# An antibody Fv against a Terfezia H-type lectin domain

An asparagine in a short helix lay at the heart of this site, touched by both antibody chains. It belongs to the H-type lectin domain-containing protein of Terfezia boudieri ATCC MYA-4762. Nothing was measured: every structure and outcome here is a computed prediction.

Target: MSTGQEFSLSLKVDSGTWSTENVRDGHPVGKTEGRILFSQKFTSVPTVIVSLTSADVSKEFNFRLKVFASHVNLEGFTVHANSWADTKIHSCGVSWLAIGH

Starting Fv: VH: EVQLQESGPSLVKPSQTLSLTCSVTGDSVSSGAWSWIRKFPGNKLEYMGYIARSGQTNYHPSLKSRISITRDTSKNQHYLQLSSVTTEDTATYYCANHKYDYWGEGTLVTVSA VL: DIVLTQSPATLSVTPGDSVSLSCRASQSVTSYFHWYQQKSHESPRLLIKYATELVSGIPSRFSGSGSGTDFTLSINSVETEDFGMYFCQQRFSNNLTFGGGTKLEIK

Here is the predicted structure of the unmutated complex.
């Protein structure tokens, strides 16, 4: 037990947006990814949430889209916007949130 | 064919806001994604930011606190505002579509007292 | 930021020479990587997209290769209209960056 020292929890929050247009034009591909660099460094690997905010999809194919984060480290993470089968996603946008120390 | 034209002041005083307009012809501003890029003396190019088709913006982190990119569909224009300028913001400013296959002619903006 | 280092800074050649321009990224950018030409008093012009894809209207003497961190722009038999600046760009990170440029000049 630490005596004479107050325990302090300090959370850092970083957030932003991303679009598949950051890395590609509107021609659909099944796998789109990019690197999001945090505006500040974390001291431990943060928790990252990615949320879909927009999608421009072909009306002629079923809608199939997965947005997620991977390879999270102190400097950033990889954002993904993937489809499968014959789905055509022209573009999509996300909001992201990182919470950690 | 898409054509882009920058307009705005060529001289801005330090601490003021730099405001530029990009006029788009040959396509609708709402159906594209549009970027601003600047070229410093010494040939260094810097991406500044873009506005996506959805209206979502993305900005270079070094500019995030003082940049704004907007658009007006009725005028078929998009805009750059850069606040609190210094002499280090002296550059040629370009607008482009976000695929970067169409560029404006560029406009030199000098920041000096 | 992902730093793009172009080499050489200046390349002096005679028309008809074949040349290669190098761009190295500080971390992988996959193939989200492009090449631009800028002649004096002109706007940049996109030459190669996605590392290897020649843009429509660009002469076939231009080609691109590489992936990840090491990229090359090749010009087979340089023509007088090719002199100017060449820039690389990555779009993999949300902080899009350009290289410092290679000046292609007449010997």
């Amino acid at each position: 037990m630490s005596t004479g020292q107050e325990f302090s929890l300090s959370l850092k929050v970083d957030s932003g947006t991303w679009s598949t247009e950051n890395v590609r034009d509107g021609h659909p591909v099944g796998k789109t990814e990019g690197r999001i660099l945090f505006s500040q460094k974390f001291t431990s690997v943060p928790t990252v949430i990615v949320s879909l905010t927009s999608a421009d999809v072909s009306k002629e194919f079923n809608f199939r889209l997965k947005v997620f984060a991977s390879h999270v480290n102190l400097e950033g993470f990889t954002v993904h916007a993937n489809s499968w089968a014959d789905t055509k996603i022209h573009s999509c946008g996300v909001s992201w949130l990182a919470i950690g120390h | 064919e898409v054509q882009l034209q920058e307009s705005g002041p060529s001289l801005v005083k330090p601490s003021q806001t730099l405001s530029l307009t990009c006029s788009v012809t040959g396509d609708s501003v709402s159906s594209g994604a549009w970027s601003w890029i600047r070229k410093f003396p010494g040939n260094k190019l810097e991406y500044m930011g873009y506005i996506a088709r959805s209206g979502q913006t993305n900005y270079h982190p070094s500019l995030k606190s003082r940049i704004s990119i907007t658009r007006d569909t009725s005028k078929n224009q998009h805009y750059l505002q850069l606040s609190s300028v210094t002499t280090e913001d002296t550059a040629t400013y370009y607008c482009a579509n976000h695929k970067y296959d169409y560029w404006g002619e560029g406009t030199l903006v000098t920041v000096s007292a | 930021d992902i730093v793009l280092t172009q080499s050489p800074a200046t390349l002096s050649v005679t028309p008809g020479d074949s040349v290669s321009l190098s761009c190295r990224a500080s971390q992988s950018v996959t193939s989200y990587f492009h090449w631009y030409q800028q002649k004096s008093h002109e706007s940049p012009r996109l030459l190669i997209k996605y590392a290897t894809e020649l843009v429509s209207g660009i002469p076939s003497r231009f080609s691109g290769s590489g992936s990840g961190t090491d990229f090359t722009l090749s010009i087979n038999s340089v023509e007088t209209e090719d002199f100017g600046m060449y820039f690389c760009q990555q779009r993999f990170s949300n902080n899009l960056t350009f290289g410092g440029g290679t000046k292609l000049e007449i010997k």

HC and LC mark the antibody's heavy and light chains, each numbered sequentially; unmarked residues are the target's. Each mutant was built from and compared with the baseline, the best design so far.

## LC Lys49→Asn, LC Asn94→Ala

LC Lys49, in the framework, had no lasting contact; LC Asn94, in CDR-L3, lay against Ile36 and hydrogen-bonded to the Arg35 and Leu37 backbones. Predicted affinity decreased. LC Ala94 kept only the main-chain bond to Arg35, and LC Arg91 lost its bonds to the helix, suggesting a loosened loop.

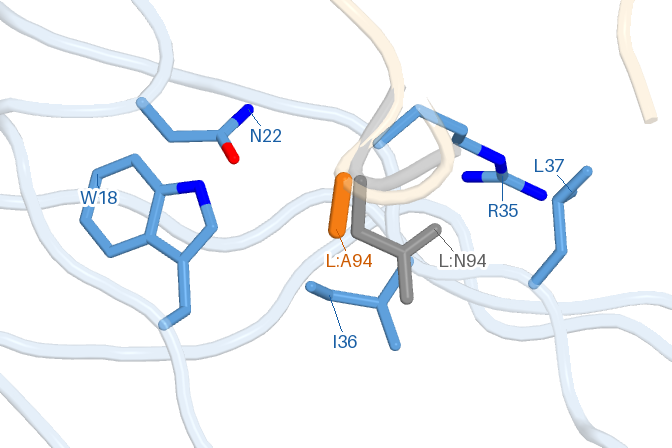
LC Asn94→Ala near Arg35, Ile36 and Leu37, with the old side chain gray, the new orange and the target blue. Dashes in these pictures mark polar contacts in a single prediction; only those that persist from model to model count as bonds in the text.

## LC Tyr32→Asp, LC Arg91→His, LC Ser93→Asn, LC Leu96→Tyr

LC Tyr32 rested against Val23, LC Arg91 bonded to the Glu21 and Asn22 backbones, LC Ser93 touched Asn22 and Leu37, and LC Leu96 grazed Asn22. The mutant ranked far worse. It could not be placed reliably, leaving the cause unclear.

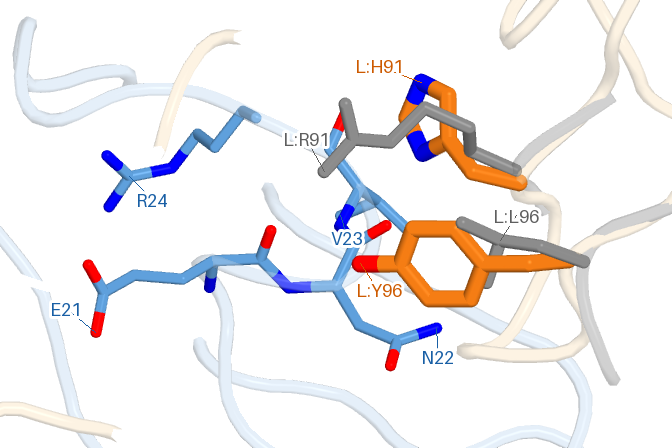
LC Arg91→His and LC Leu96→Tyr, overlaid on the baseline pose beside Glu21 through Arg24.

## HC Ala52→Leu, HC Ser54→Thr

In CDR-H2, HC Ala52 brushed Glu21 and HC Ser54 brushed the target's Ser54. The predicted effect was positive, making this the baseline. HC Leu52 grazed Ser19 and HC Thr54 still grazed Ser54, contacts too faint to explain the gain.

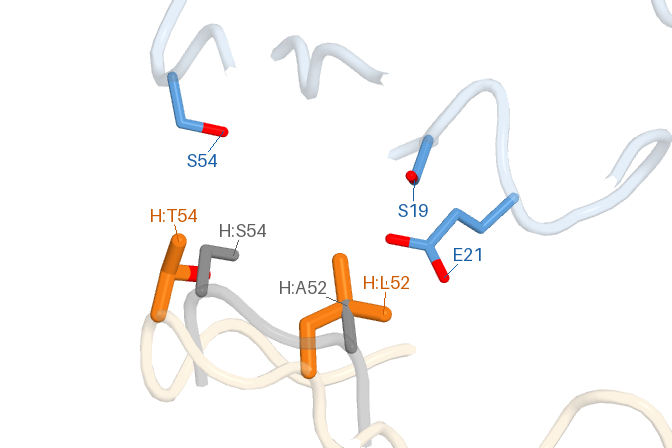
HC Ala52→Leu and HC Ser54→Thr with target Ser19, Glu21 and Ser54.

## LC Ser93→Glu, LC Asn94→Lys

LC Ser93 bonded through its backbone to Asn22 and touched Leu37, while LC Asn94 held the Arg35–Leu37 strand. Predicted affinity decreased sharply. LC Glu93 lay against Arg35 and Leu37, and LC Lys94 left that strand for the Thr17 backbone. Two new charges may have been costly to bury.

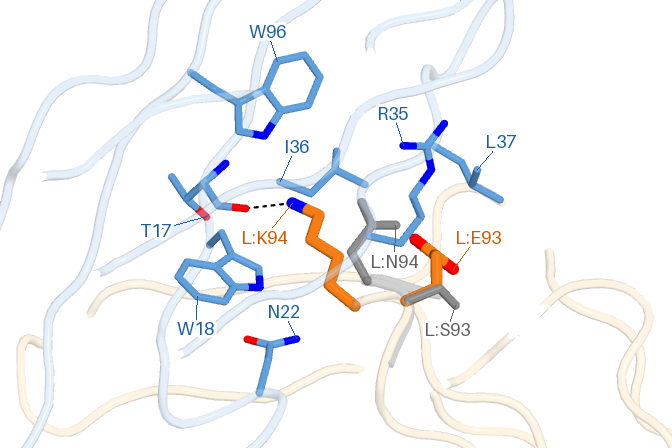
LC Ser93→Glu and LC Asn94→Lys among Thr17, Asn22, Arg35 and Leu37.

## HC Leu52→Tyr, LC Tyr50→Gln, LC Asn94→Gly

HC Leu52 skimmed Ser19, LC Tyr50 met Arg24 and the Asp25 backbone, and LC Asn94 gripped the strand. The changes were predicted to impair binding severely. HC Tyr52 leaned on Ser19, LC Gln50 bonded to the Val23 backbone, and LC Gly94 kept only the Arg35 bond. Lost packing against Arg24 and Ile36 probably outweighed the gains.

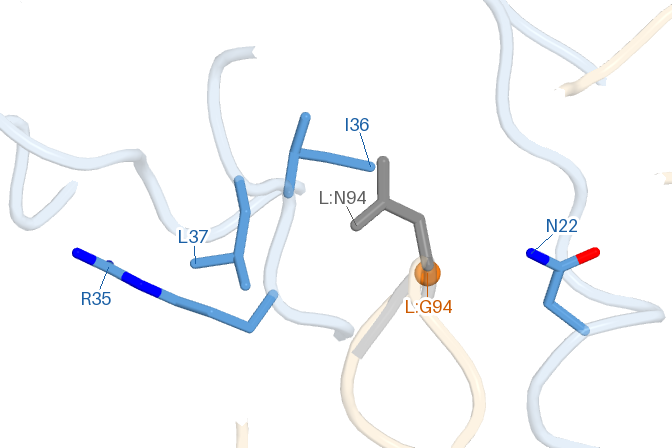
LC Asn94→Gly beside Arg35, Ile36 and Leu37.

## HC Leu52→Pro, LC Phe92→Leu

HC Leu52 was marginal to the interface, whereas LC Phe92 covered Glu33, Gly34 and Arg35. This pair ranked much worse. HC Pro52 grazed Glu21; LC Leu92 kept its main-chain bond to Arg35 but packed only against Gly34. A flat ring may cover the exposed backbone around glycine better.

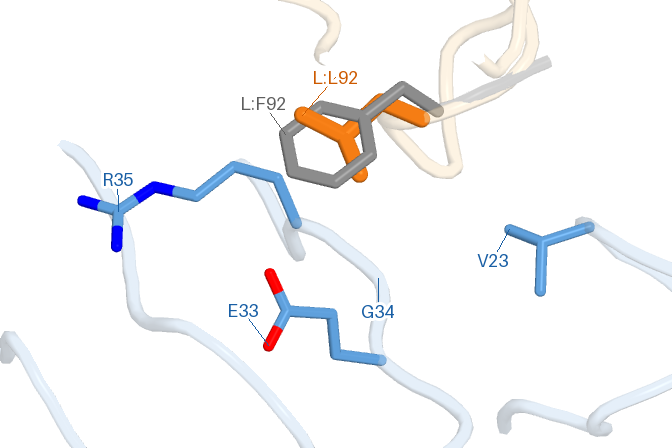
LC Phe92→Leu over Glu33, Gly34 and Arg35.

## HC His98→Ser, LC Tyr50→Ser

HC His98, in CDR-H3, lightly touched Glu21 and Asn22; LC Tyr50 met Arg24 and Asp25. The predicted effect was negative. Both serines were apparently too short to reach the target, and LC Arg91 lost its bonds to the helix backbone.

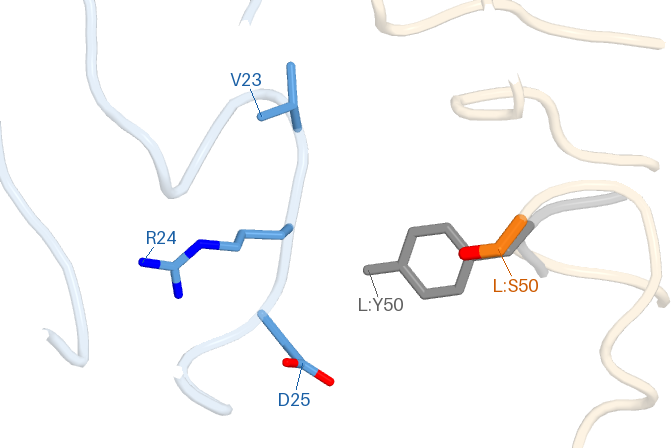
LC Tyr50→Ser facing Val23, Arg24 and Asp25.

## HC Tyr50→Leu, HC Gln56→Thr, LC Arg91→His

HC Tyr50 grazed Asn22, HC Gln56 contacted Thr17 and Thr53, and LC Arg91 bonded to Glu21 and Asn22. The combination was predicted to be damaging. HC Leu50 still grazed Asn22, but HC Thr56 lost Thr53, and LC His91 lost Glu21 while gaining Val23. Shorter side chains plausibly supported fewer hydrogen bonds.

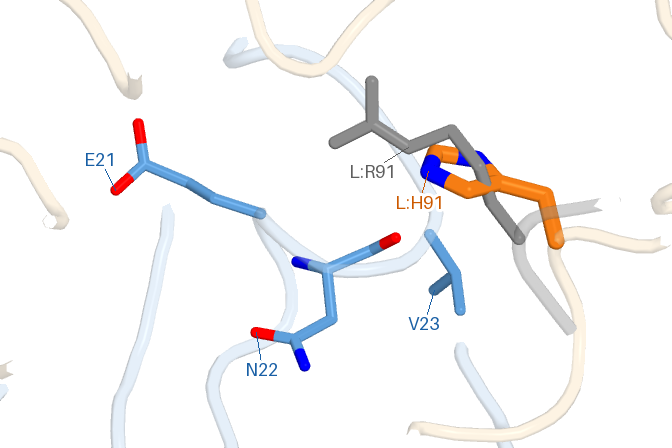
LC Arg91→His against Glu21, Asn22 and Val23.

## HC Leu52→Val, HC Thr57→Ala, LC Tyr50→Phe, LC Asn94→Trp

HC Leu52 brushed Ser19, the HC Thr57 backbone bonded to Thr17, LC Tyr50 met Arg24 and Asp25, and LC Asn94 held the strand. Predicted affinity decreased greatly. No trustworthy pose emerged, so crowding by the tryptophan was only a guess.

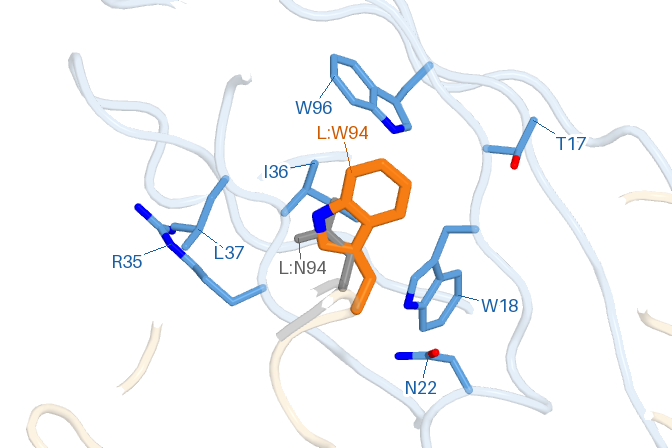
LC Asn94→Trp near Trp18, Ile36 and Trp96.

## HC Asn58→Tyr, LC Thr30→Ser, LC Ser93→Thr, LC Asn94→Gln

HC Asn58 skimmed Thr17, LC Thr30 made no stable contact, LC Ser93 touched Asn22 and Leu37, and LC Asn94 lay along Arg35–Leu37. The set was predicted to improve binding and became the baseline.

HC Tyr58 bonded to Thr17 and leaned on Asn22, LC Ser30 bonded to Glu33, and LC Thr93 met Arg35 and Leu37. LC Gln94 reached the Thr17 backbone, as lysine had, but was uncharged and also nestled against Trp18 and Ile36. HC Arg53 gained a bond to Ser91, while LC Tyr50 lost its bond to Asp25. The broader fit probably helped, though no single change could be credited.

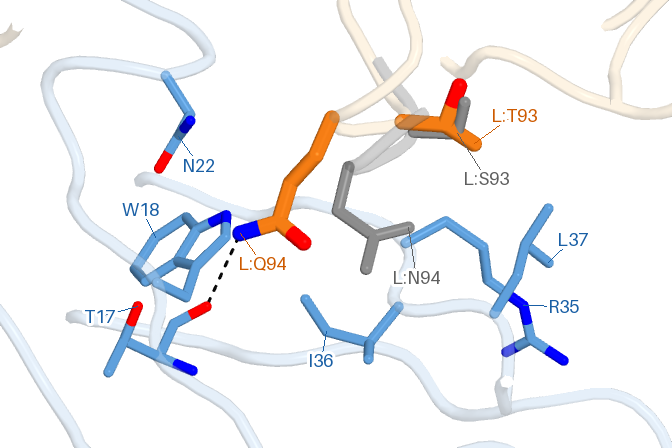
LC Ser93→Thr and LC Asn94→Gln among Thr17, Trp18, Ile36 and Leu37.

## HC His98→Gly, LC Tyr32→Ala, LC Tyr50→Asp

HC His98 grazed the helix, LC Tyr32 touched Val23 and Glu33 and bonded to the latter's backbone, and LC Tyr50 lay against Arg24. The predicted effect was strongly negative. None of the replacements held a contact, presumably because removing the rings left gaps.

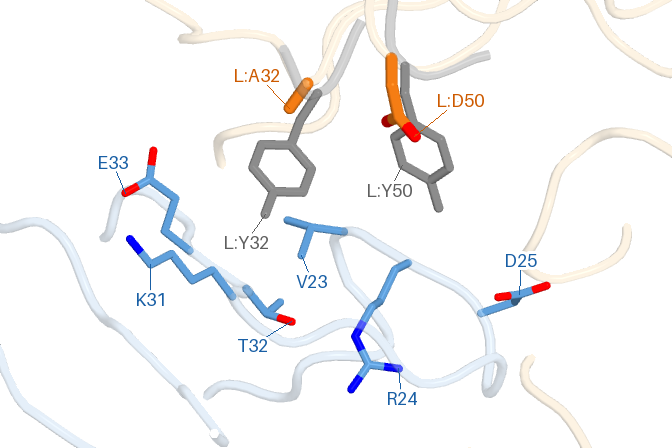
LC Tyr32→Ala and LC Tyr50→Asp near Val23, Arg24 and Glu33.

## HC Tyr58→Trp, LC Tyr32→Phe, LC Tyr50→Phe

HC Tyr58 bonded to Thr17, LC Tyr32 bonded to Glu33, and LC Tyr50 rested on Arg24. The mutant ranked far worse. HC Trp58 lost contact, LC Phe32 kept only Val23, and LC Phe50 shifted to Asp25. Aromatic bulk seemed insufficient without the hydroxyls.

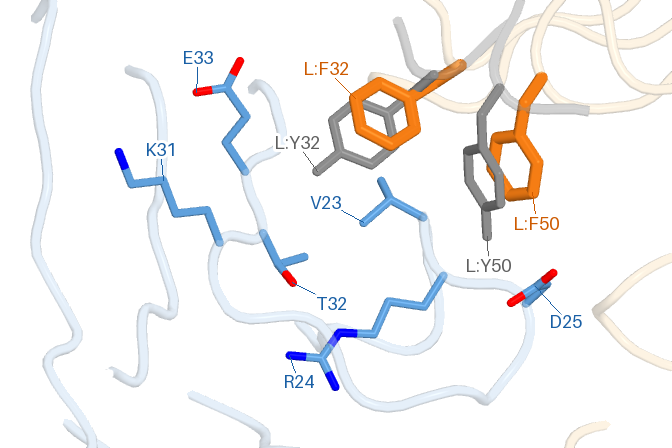
LC Tyr32→Phe and LC Tyr50→Phe near Val23, Asp25 and Glu33.

## HC Tyr58→Phe, LC Tyr32→Phe, LC Tyr50→Phe, LC Phe92→Leu

The same tyrosines engaged Thr17, Glu33 and Arg24, while LC Phe92 spanned Glu33–Arg35. Binding was predicted to be badly impaired. LC Phe32 and LC Phe50 preserved their packing, but HC Phe58 disengaged and LC Leu92 lost Glu33. The missing hydrogen bonds to Thr17 and Glu33 again pointed to the hydroxyls.

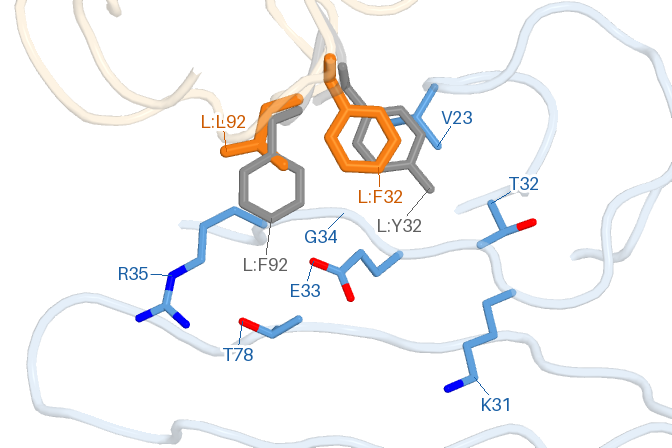
LC Phe92→Leu and LC Tyr32→Phe around Val23, Glu33 and Gly34.

## HC Leu52→Phe, LC Ser30→Arg, LC Tyr50→Phe, LC Phe92→Ile

HC Leu52 touched Glu21, LC Ser30 bonded to Glu33, LC Tyr50 met Arg24, and LC Phe92 covered the strand. Predicted affinity decreased steeply. LC Arg30 formed a salt bridge with Glu33 and HC Phe52 added Ser19, but LC Phe50 merely grazed Val23, LC Ile92 packed only against Gly34, and HC Arg53 lost Glu21. The new charge pair apparently could not compensate.

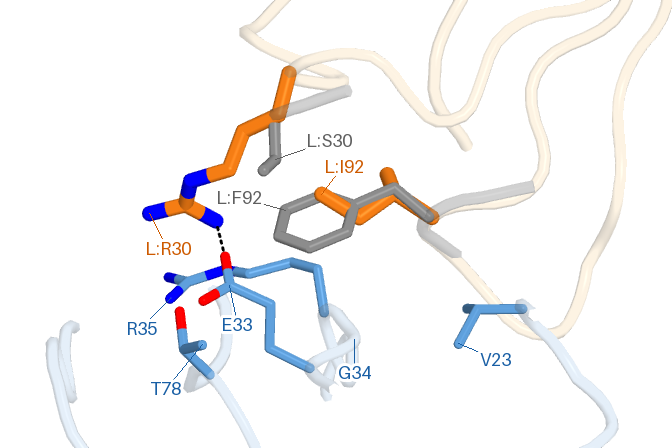
LC Phe92→Ile and LC Ser30→Arg beside Glu33, Gly34 and Arg35.

## HC Gly32→Arg, HC Lys99→Gly, LC Val55→Glu

Of these residues, only HC Lys99 had a lasting contact, with Asp25. The changes were predicted to be advantageous and were kept. No new residue steadily touched the target, although LC Arg91 gained Val23, so the contacts left the gain largely unexplained.

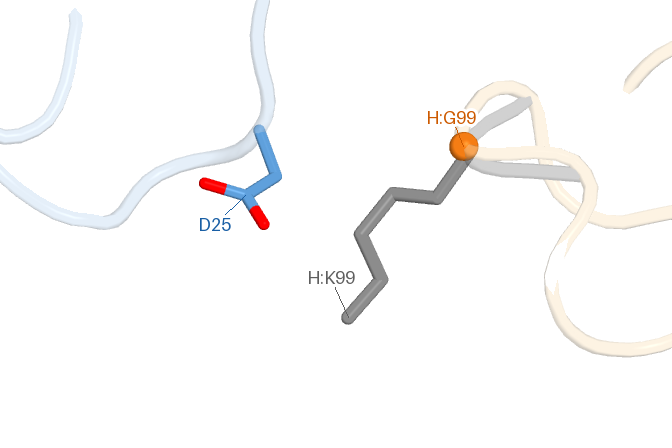
HC Lys99→Gly near Asp25.

## The resulting design

That mutant was the best overall, ranking far better than the start, with a confidently modelled interface. It carried HC Arg32, Leu52, Thr54, Tyr58 and Gly99, and LC Ser30, Glu55, Thr93 and Gln94.

Final Fv: VH: EVQLQESGPSLVKPSQTLSLTCSVTGDSVSSRAWSWIRKFPGNKLEYMGYILRTGQTYYHPSLKSRISITRDTSKNQHYLQLSSVTTEDTATYYCANHGYDYWGEGTLVTVSA VL: DIVLTQSPATLSVTPGDSVSLSCRASQSVSSYFHWYQQKSHESPRLLIKYATELESGIPSRFSGSGSGTDFTLSINSVETEDFGMYFCQQRFTQNLTFGGGTKLEIK

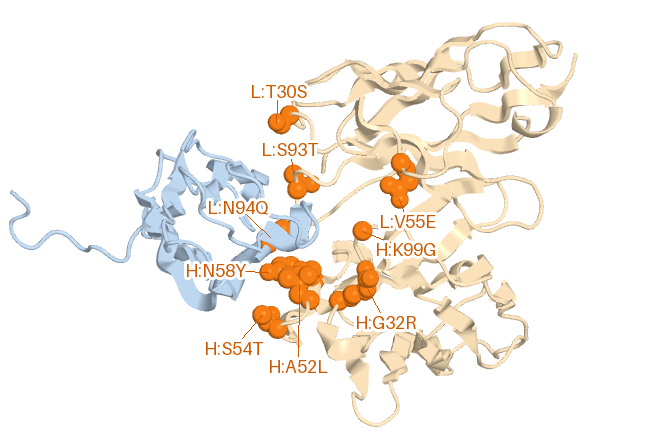
The final complex, target pale blue and binder pale orange, with side chains differing from the start as orange spheres.

## What the target wanted

Around the Glu21–Val23 helix, the predictions favored long hydrogen-bond donors: LC Arg91 for the backbone and HC Arg53, never varied, for salt bridges to Glu21 and Asp56. They favored leucine at HC 52 and tyrosines at HC 50, HC 58 and LC 32, whose rings and hydroxyls served Asn22, Thr17, Val23 and Glu33, plus LC Tyr50 against Arg24.

Along Glu33–Leu37, they favored a flat ring at LC 92, small polar residues at LC 30 and LC 93, and a neutral amide at LC 94, where glutamine reached Trp18.

They argued against shrinking interface rings, removing tyrosine hydroxyls, histidine at LC 91, and tiny, bulky or charged residues at LC 94. Because changes always came in groups, each of these preferences remained an inference.